Mutating a minibinder against YjhB

The target is the NUDIX-family ADP-ribose pyrophosphatase YjhB.

Target sequence: MGPAPQHHFGVYARIRDADRILLIHKTRGPYTGLLDLPGGSPEPGESWSDTLERELQEELGLHLATVGHFKPFALHVRTTSTGAPINFHHRGVFLDLPRPPTAPSTLVSPDTAGWQWFDTSTDDKTHLSPVVQAVLAL

Starting binder sequence: EKIVRLKIIFYDMSTGKRTPLEATFSVKENTREDLDKIWDLVERRFMENSDENTAVTFDLEAVEEE

This is the structural model for those sequences.
Amino acid sequence: MGPAPQHHFGVYARIRDADRILLIHKTRGPYTGLLDLPGGSPEPGESWSDTLERELQEELGLHLATVGHFKPFALHVRTTSTGAPINFHHRGVFLDLPRPPTAPSTLVSPDTAGWQWFDTSTDDKTHLSPVVQAVLAL
Amino acid sequence: EKIVRLKIIFYDMSTGKRTPLEATFSVKENTREDLDKIWDLVERRFMENSDENTAVTFDLEAVEEE
């Protein structure tokens, strides 16, 4: 009766500058229109560090060392950002990274419409993806 | 095998409520295989029966044995 289960795995960065984190604007998938952590799924043969290095370059034009302690999470999302029913099982890991030495690129990709710094203490949290909500709550 | 105690945060996205939990698992020394098993158990034990959007996070660093 309900939607068929969907499974996804991703590797993400929480890039911090004081109380701010660097987020991307999602343009596709169940989180369309929300602010999400930069990252993505591994390609064959990639370690999590390889994945994150590639995704940060592709999404933000950043070249950061991506080694450290990756922290796991799991989500079960039953409603897309547009209100449609879904049965979405999203596992992931995230790595805390420092402020990058250079500003992120202003270029966009098919999966993102840009980036912004998000102030976790003052900014409106109503458009955060489930990934960001989980990572900030935990 | 060894026994690890994990500190877990369960998060209900509909209410914004955080619930700290603990669980123990028997693990081998292969951290990726053990992580997949921990994900399976955490999802079954804490998330399977909720009708809401939910999340869990946990730290793979073991708590000390008592």

Every structure and binding outcome described here was computed, and none was measured in an experiment.

Round 1 tried Arg32Ser + Glu43Lys + Asp51Glu on the starting binder, and predicted affinity fell sharply. Binder Arg32 had rested against target Trp48, and Glu43, on the second helix, had formed a salt bridge with target Arg91. The variant could not be placed reliably on the target. Repulsion between the new lysine and Arg91 is a plausible cause, though it was not isolated.

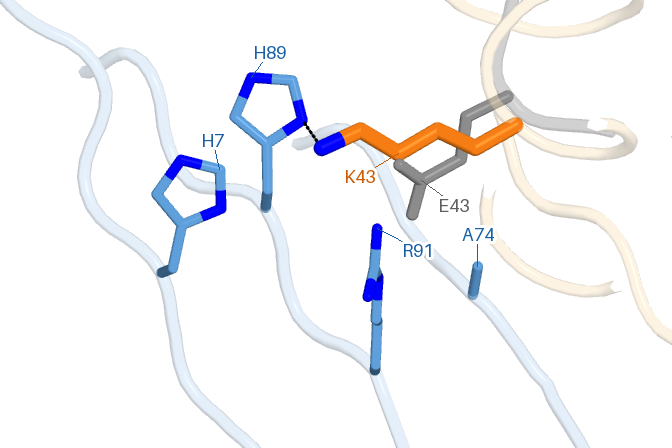
Glu43Lys near target Ala74, His89 and Arg91, with the old side chain gray, the new one orange and target residues blue. Each close-up shows one of several predicted models, with close polar atoms joined by dashes; the description keeps to bonds found in a majority of the models.

In round 2, Ile9Phe + Glu52Trp weakened the modelled interaction. Binder position 9, on the first strand, still touched target Leu138, and loop position 52 kept its backbone hydrogen bond to target Arg78. The larger rings found no new partners, while binder Asn53 lost its packing against target Val77.

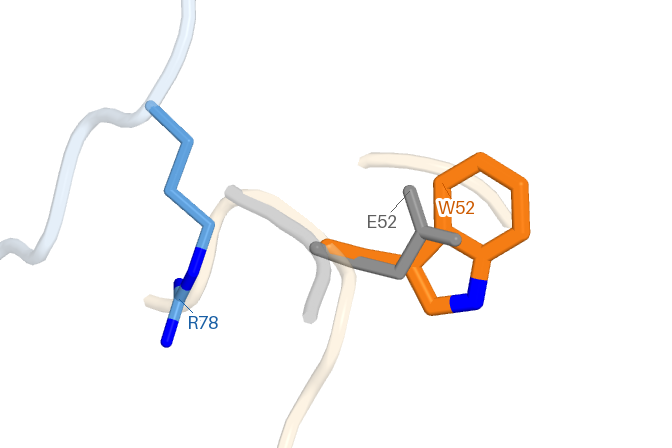
Glu52Trp beside target Arg78.

Round 3 introduced Ser50Gly + Phe58Ile, and predicted affinity fell. The binder's backbone still bonded to target Arg78 at position 50 and target Pro72 at position 58. However, binder Met47 lost contact with target Ala74, and binder Thr57 with target Phe73, suggesting a looser fit nearby.

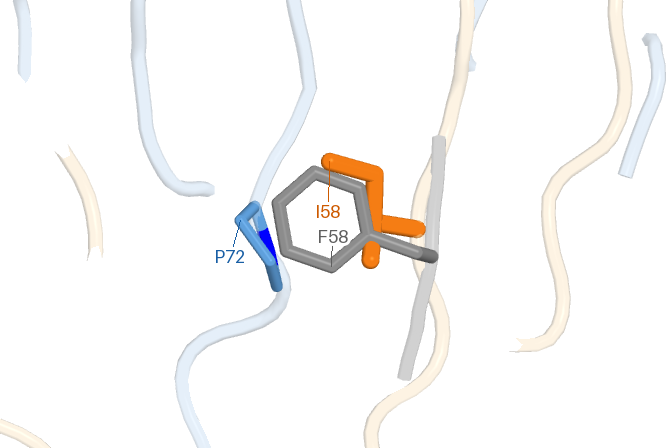
Phe58Ile beside target Pro72.

With Asp51Pro + Glu52Gly in round 4, predicted affinity rose, and this variant became the running best. Binder position 51 still only grazed target Arg78, while position 52 gave up its backbone hydrogen bond to that arginine and binder Glu48 gained one. Proline and glycine often suit tight turns, so the pair may have helped by reshaping the loop.

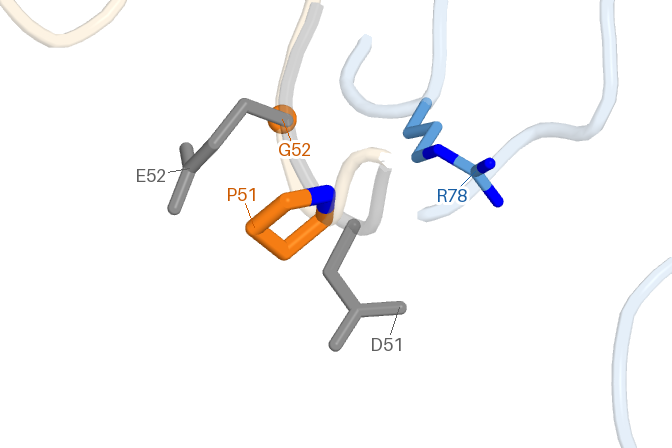
Asp51Pro + Glu52Gly near target Arg78.

Round 5 added Met13Phe + Thr57Pro to the new running best, and the modelled interaction became much weaker. In a binder loop, Phe13 kept methionine's contacts with target Pro130 and Gln133 and also reached Leu75. On the third strand, Pro57 lost threonine's contact with target Phe73, and binder Arg18 no longer bonded to the backbone of target Ala137. This round alone could not separate the mutations.

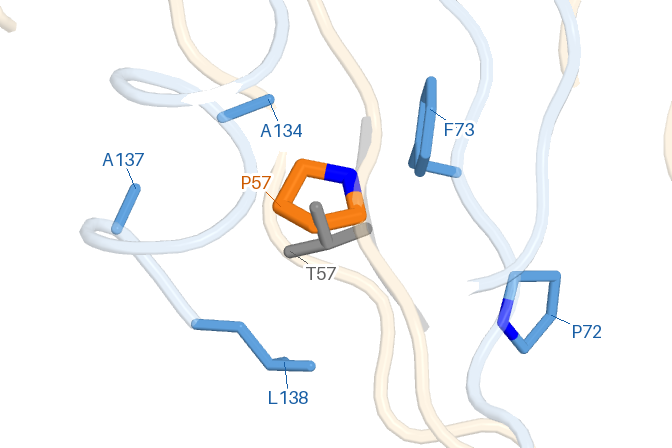
Thr57Pro among target Phe73, Ala134 and Leu138.

Ile9His + Glu43Asp + Val56Asn lowered predicted affinity in round 6. Binder position 9 remained marginal, and Asp43 preserved the salt bridge to target Arg91. Binder Asn56 kept its backbone pairing with target Ala74 but lost valine's packing there. Asparagine is more polar and less suited to strands than valine, which may have contributed.

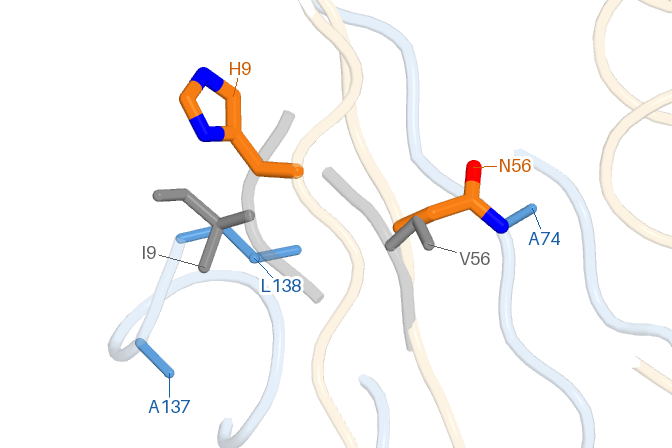
Ile9His + Val56Asn with target Ala74, Ala137 and Leu138.

Round 7 tested Arg32Phe + Leu35Asp + Asp59Thr, giving a weaker modelled interaction. None of the new residues held a lasting contact. Binder Leu35 had lain against target Trp48 and Pro72, a nonpolar patch that probably suits a charged aspartate poorly. The hydrogen bond from binder Asp59 to target His69 also disappeared.

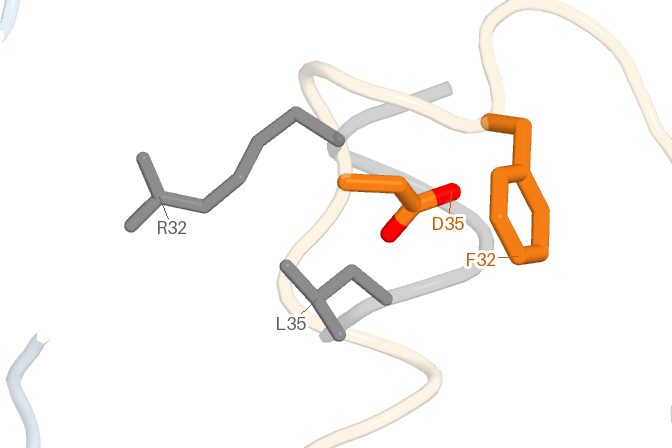
Arg32Phe + Leu35Asp, with the old binder laid onto the new pose and no target residue close enough to draw.

In round 8, Trp39Asn + Val56Phe brought a steep fall in predicted affinity. From the second helix, binder Trp39 had spanned target Phe9, Pro72, Arg91 and Val93 and hydrogen-bonded to the backbone of Phe73. Asparagine reached only Arg91. Because binder Phe56 retained valine's contacts with target Ala74, losing the large ring at 39 is the likelier explanation.

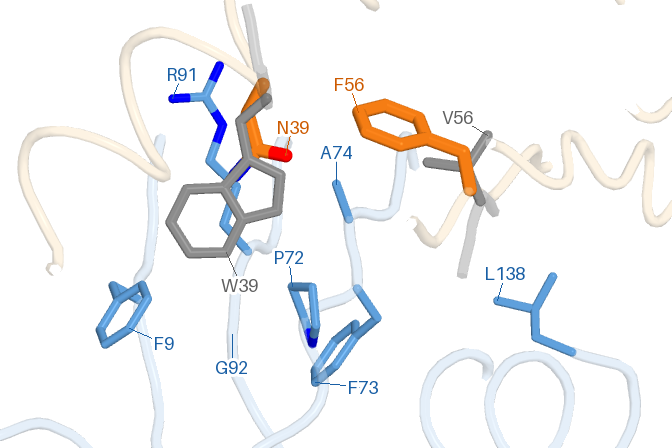
Trp39Asn + Val56Phe among target Phe9, Pro72, Phe73, Ala74 and Arg91.

Round 9 made Leu35Asn + Glu48Gln, and the modelled interaction weakened. Binder Asn35 merely brushed target Trp48 and no longer reached Pro72, while binder position 48 lost its backbone bond to target Arg78. As in round 7, a polar residue seemed a poor substitute for leucine.

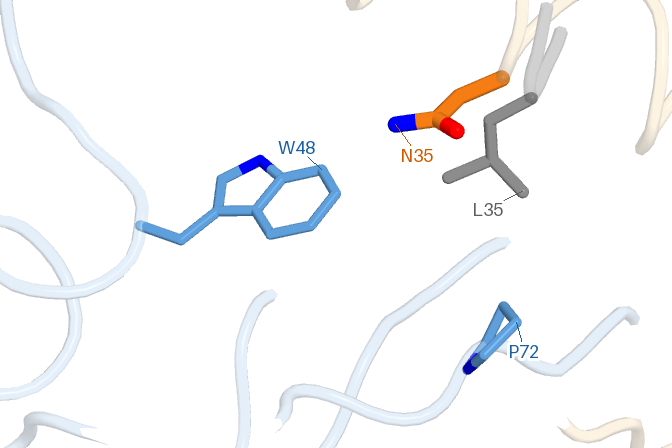
Leu35Asn near target Trp48 and Pro72.

Glu43Lys + Thr54Val + Ala55Asn, in round 10, cut predicted affinity severely, leaving no trustworthy model of the complex. Binder Thr54 had paired backbones with target His76, and Ala55 had sat against target Ala134, where asparagine may be too large. The charge reversal facing target Arg91, shared with round 1, was again a suspect.

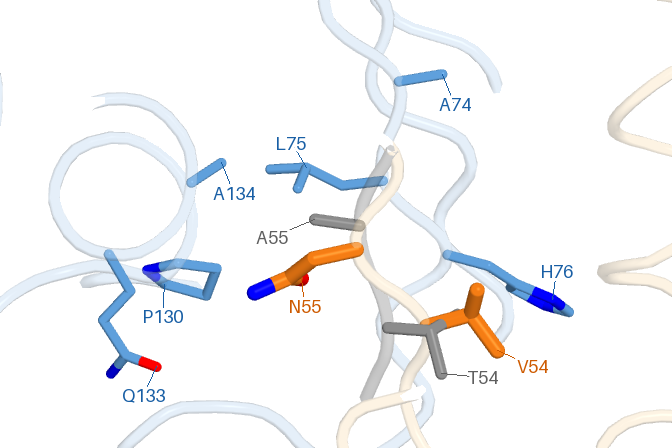
Thr54Val + Ala55Asn near target Leu75, His76 and Ala134.

Round 11 combined Asp36Gln + Gly52Glu + Phe58Val, and the modelled interaction got far weaker. Binder Gln36 gained a hydrogen bond to target Arg91, and Val58 kept the contacts with target Pro72. The backbone bond to target Arg78 moved from binder Glu48 back to position 52, and packing on target Ala74 and Gln133 thinned. Losing the loop glycine or the ring at 58 may have mattered, but the contacts do not explain so large a drop.

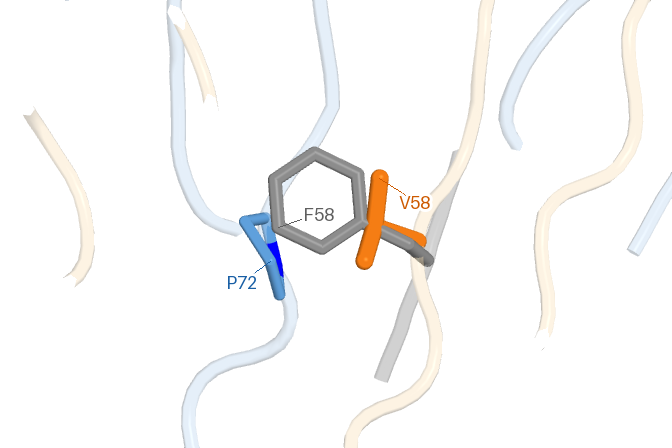
Phe58Val beside target Pro72.

Round 12 tried Arg32Leu + Trp39Phe + Met47Leu; the modelled interaction got stronger, and all three were carried forward. Binder Leu32 made no stable contact. Binder Phe39 lay against target Pro72, Phe73, Ala74 and Arg91, giving up tryptophan's hydrogen bond and its reach to target Phe9 and Val93. Binder Leu47 kept methionine's packing along target Ala74, Leu75 and His76 and added a backbone bond to His76. Elsewhere, binder Asp36 gained a salt bridge to target Arg91, and binder Gly52 a backbone bond to target Arg78. The second helix may have seated better, though no single mutation can be credited.

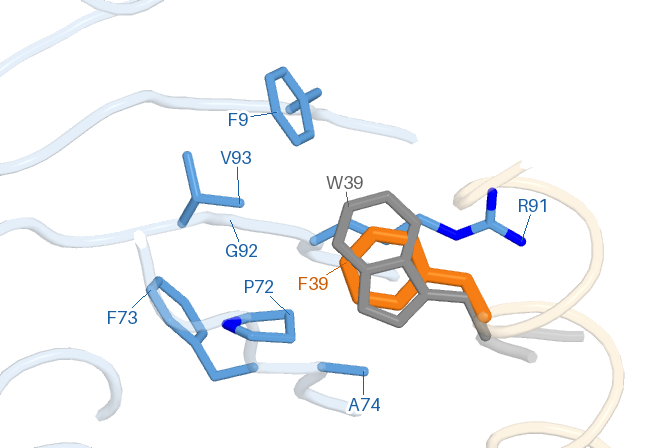
Trp39Phe among target Phe9, Pro72, Phe73, Ala74, Arg91 and Val93.

In round 13, Met13Phe + Ser50Ile sent predicted affinity far below that of the running best. Binder Ile50 kept the backbone bond to target Arg78. Binder Phe13 again reached target Leu75, while binder Ala55 shifted from target Ala134 to Leu75, suggesting that the rigid ring disturbed nearby packing.

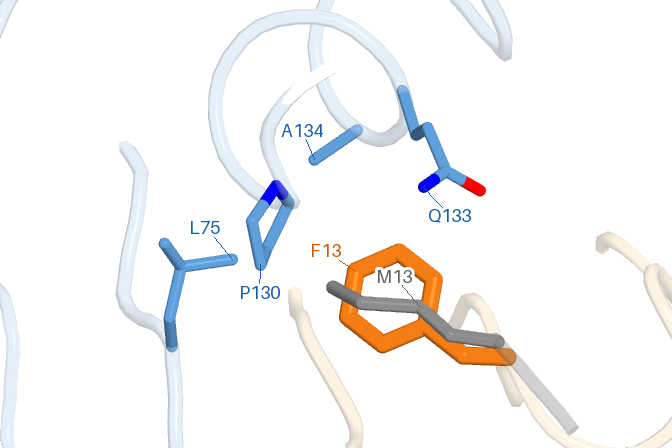
Met13Phe near target Leu75, Pro130, Gln133 and Ala134.

Round 14 tested Met13Phe + Glu48Asp + Glu64Pro, which greatly weakened the modelled interaction. Binder Asp48 lost the backbone bond to target Arg78, and position 64 stayed out of contact. With Phe13 against target Leu75, binder Ala55 and Thr57 both left target Ala134. Met13Phe was never tested alone, but its presence in three large losses suggests that flexible methionine fits better.

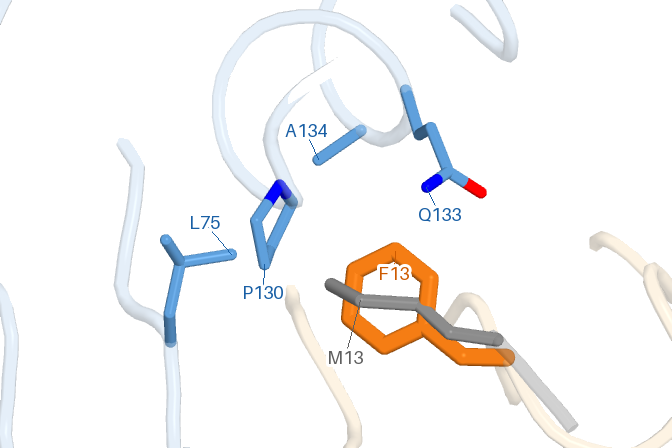
Met13Phe with target Leu75, Pro130, Gln133 and Ala134.

With Asn53Thr + Ala55Pro + Thr57Asp in round 15, predicted affinity fell steeply, and no dependable binding arrangement emerged. Binder Asn53 had touched target Val77 and bonded to the backbones of Arg78 and Thr79. Proline at 55 could distort the binder's pairing strand, while aspartate at 57 would put a charge against nonpolar target Phe73 and Ala134.

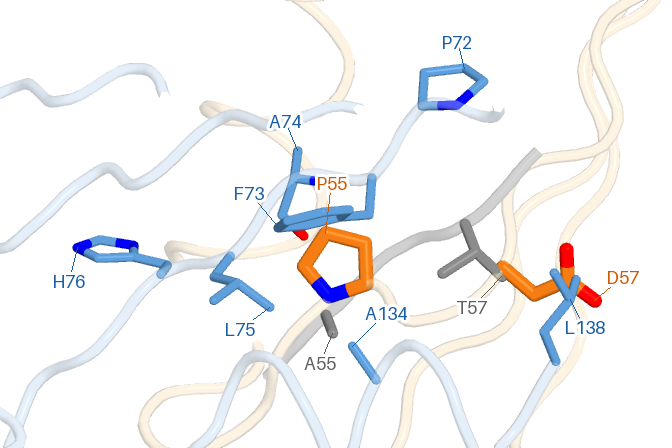
Ala55Pro + Thr57Asp, laid onto the earlier design's pose, near target Phe73, Leu75, Ala134 and Leu138.

Round 16 introduced Tyr11Ile + Phe39Trp, and predicted affinity fell. Binder Trp39 recovered its earlier contacts, but Ile11, on the first strand, touched only target Ala137, whereas tyrosine had also covered Gln133. Binder Ala55 lost target Ala134 too, so poorer coverage of that target helix may explain the result.

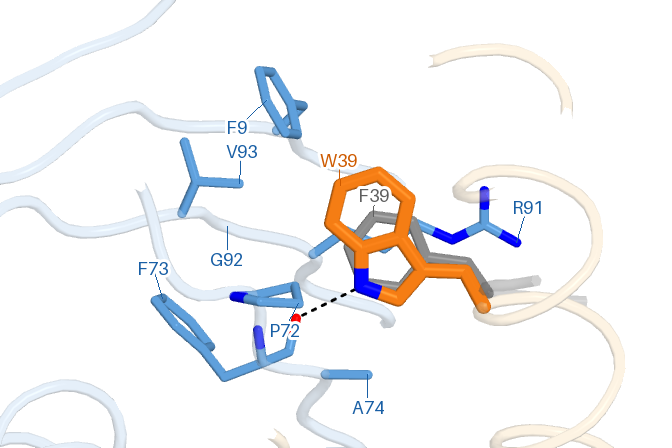
Phe39Trp among target Phe9, Pro72, Phe73, Arg91 and Val93.

In round 17, Phe39Trp + Thr57Pro + Asp59Glu strengthened the modelled interaction and became the running best. Binder Trp39 regained target Phe9, Val93 and the Phe73 backbone bond while keeping Ala74. Binder Pro57 met target Leu138 in place of Phe73 and Ala134, and binder Phe58 picked up Phe73. Binder positions 59 and 61 lost target His69. Both Phe39Trp and Thr57Pro had appeared in losing variants, which suggests that their companions caused those losses or that their value depends on context.

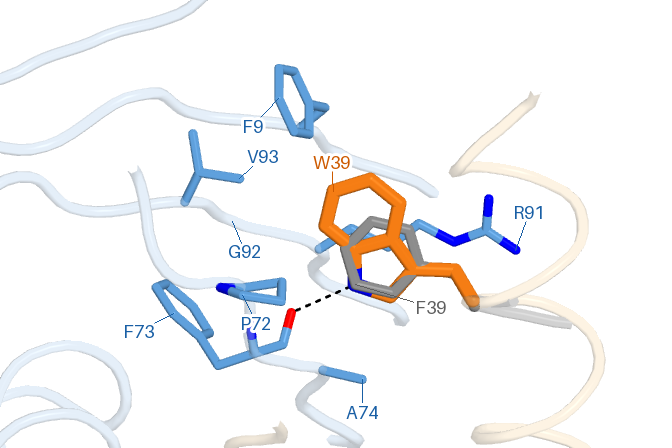
Phe39Trp with target Phe9, Pro72, Phe73, Ala74, Arg91 and Val93.

The round 17 design was the best overall, with predicted affinity far above the start. It carried Arg32Leu + Met47Leu + Asp51Pro + Glu52Gly + Thr57Pro + Asp59Glu, with position 39 back to its original tryptophan.

Final binder sequence: EKIVRLKIIFYDMSTGKRTPLEATFSVKENTLEDLDKIWDLVERRFLENSPGNTAVPFELEAVEEE

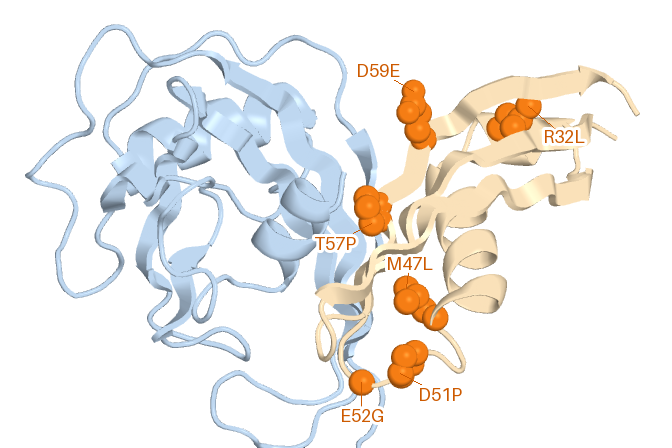
The final complex, with the target pale blue, the binder pale orange and side chains that differ from the start as orange spheres.

Against this target, the predictions favor a binder strand whose backbone at 54, 56 and 58 pairs with target His76, Ala74 and Pro72, with a small Ala55, nonpolar Val56 and aromatic Phe58. On the binder's second helix, they favor an aromatic ring at 39, leucine at 35 for target Trp48, leucine at 47 along the target strand, and acidic residues at 36, 40 and 43 around target Arg91. The preferred binder loop carries Pro51, Gly52 and Asn53 and offers backbone hydrogen bonds to target Arg78, while binder Tyr11 and flexible Met13 cover the target helix from Pro130 to Ala137.

The predictions disfavor binders with lysine at 43, phenylalanine at 13, small polar residues at 35 or 39, asparagine or proline at 55, or smaller branched residues at 58. Since every round combined mutations, each of these preferences remains an inference.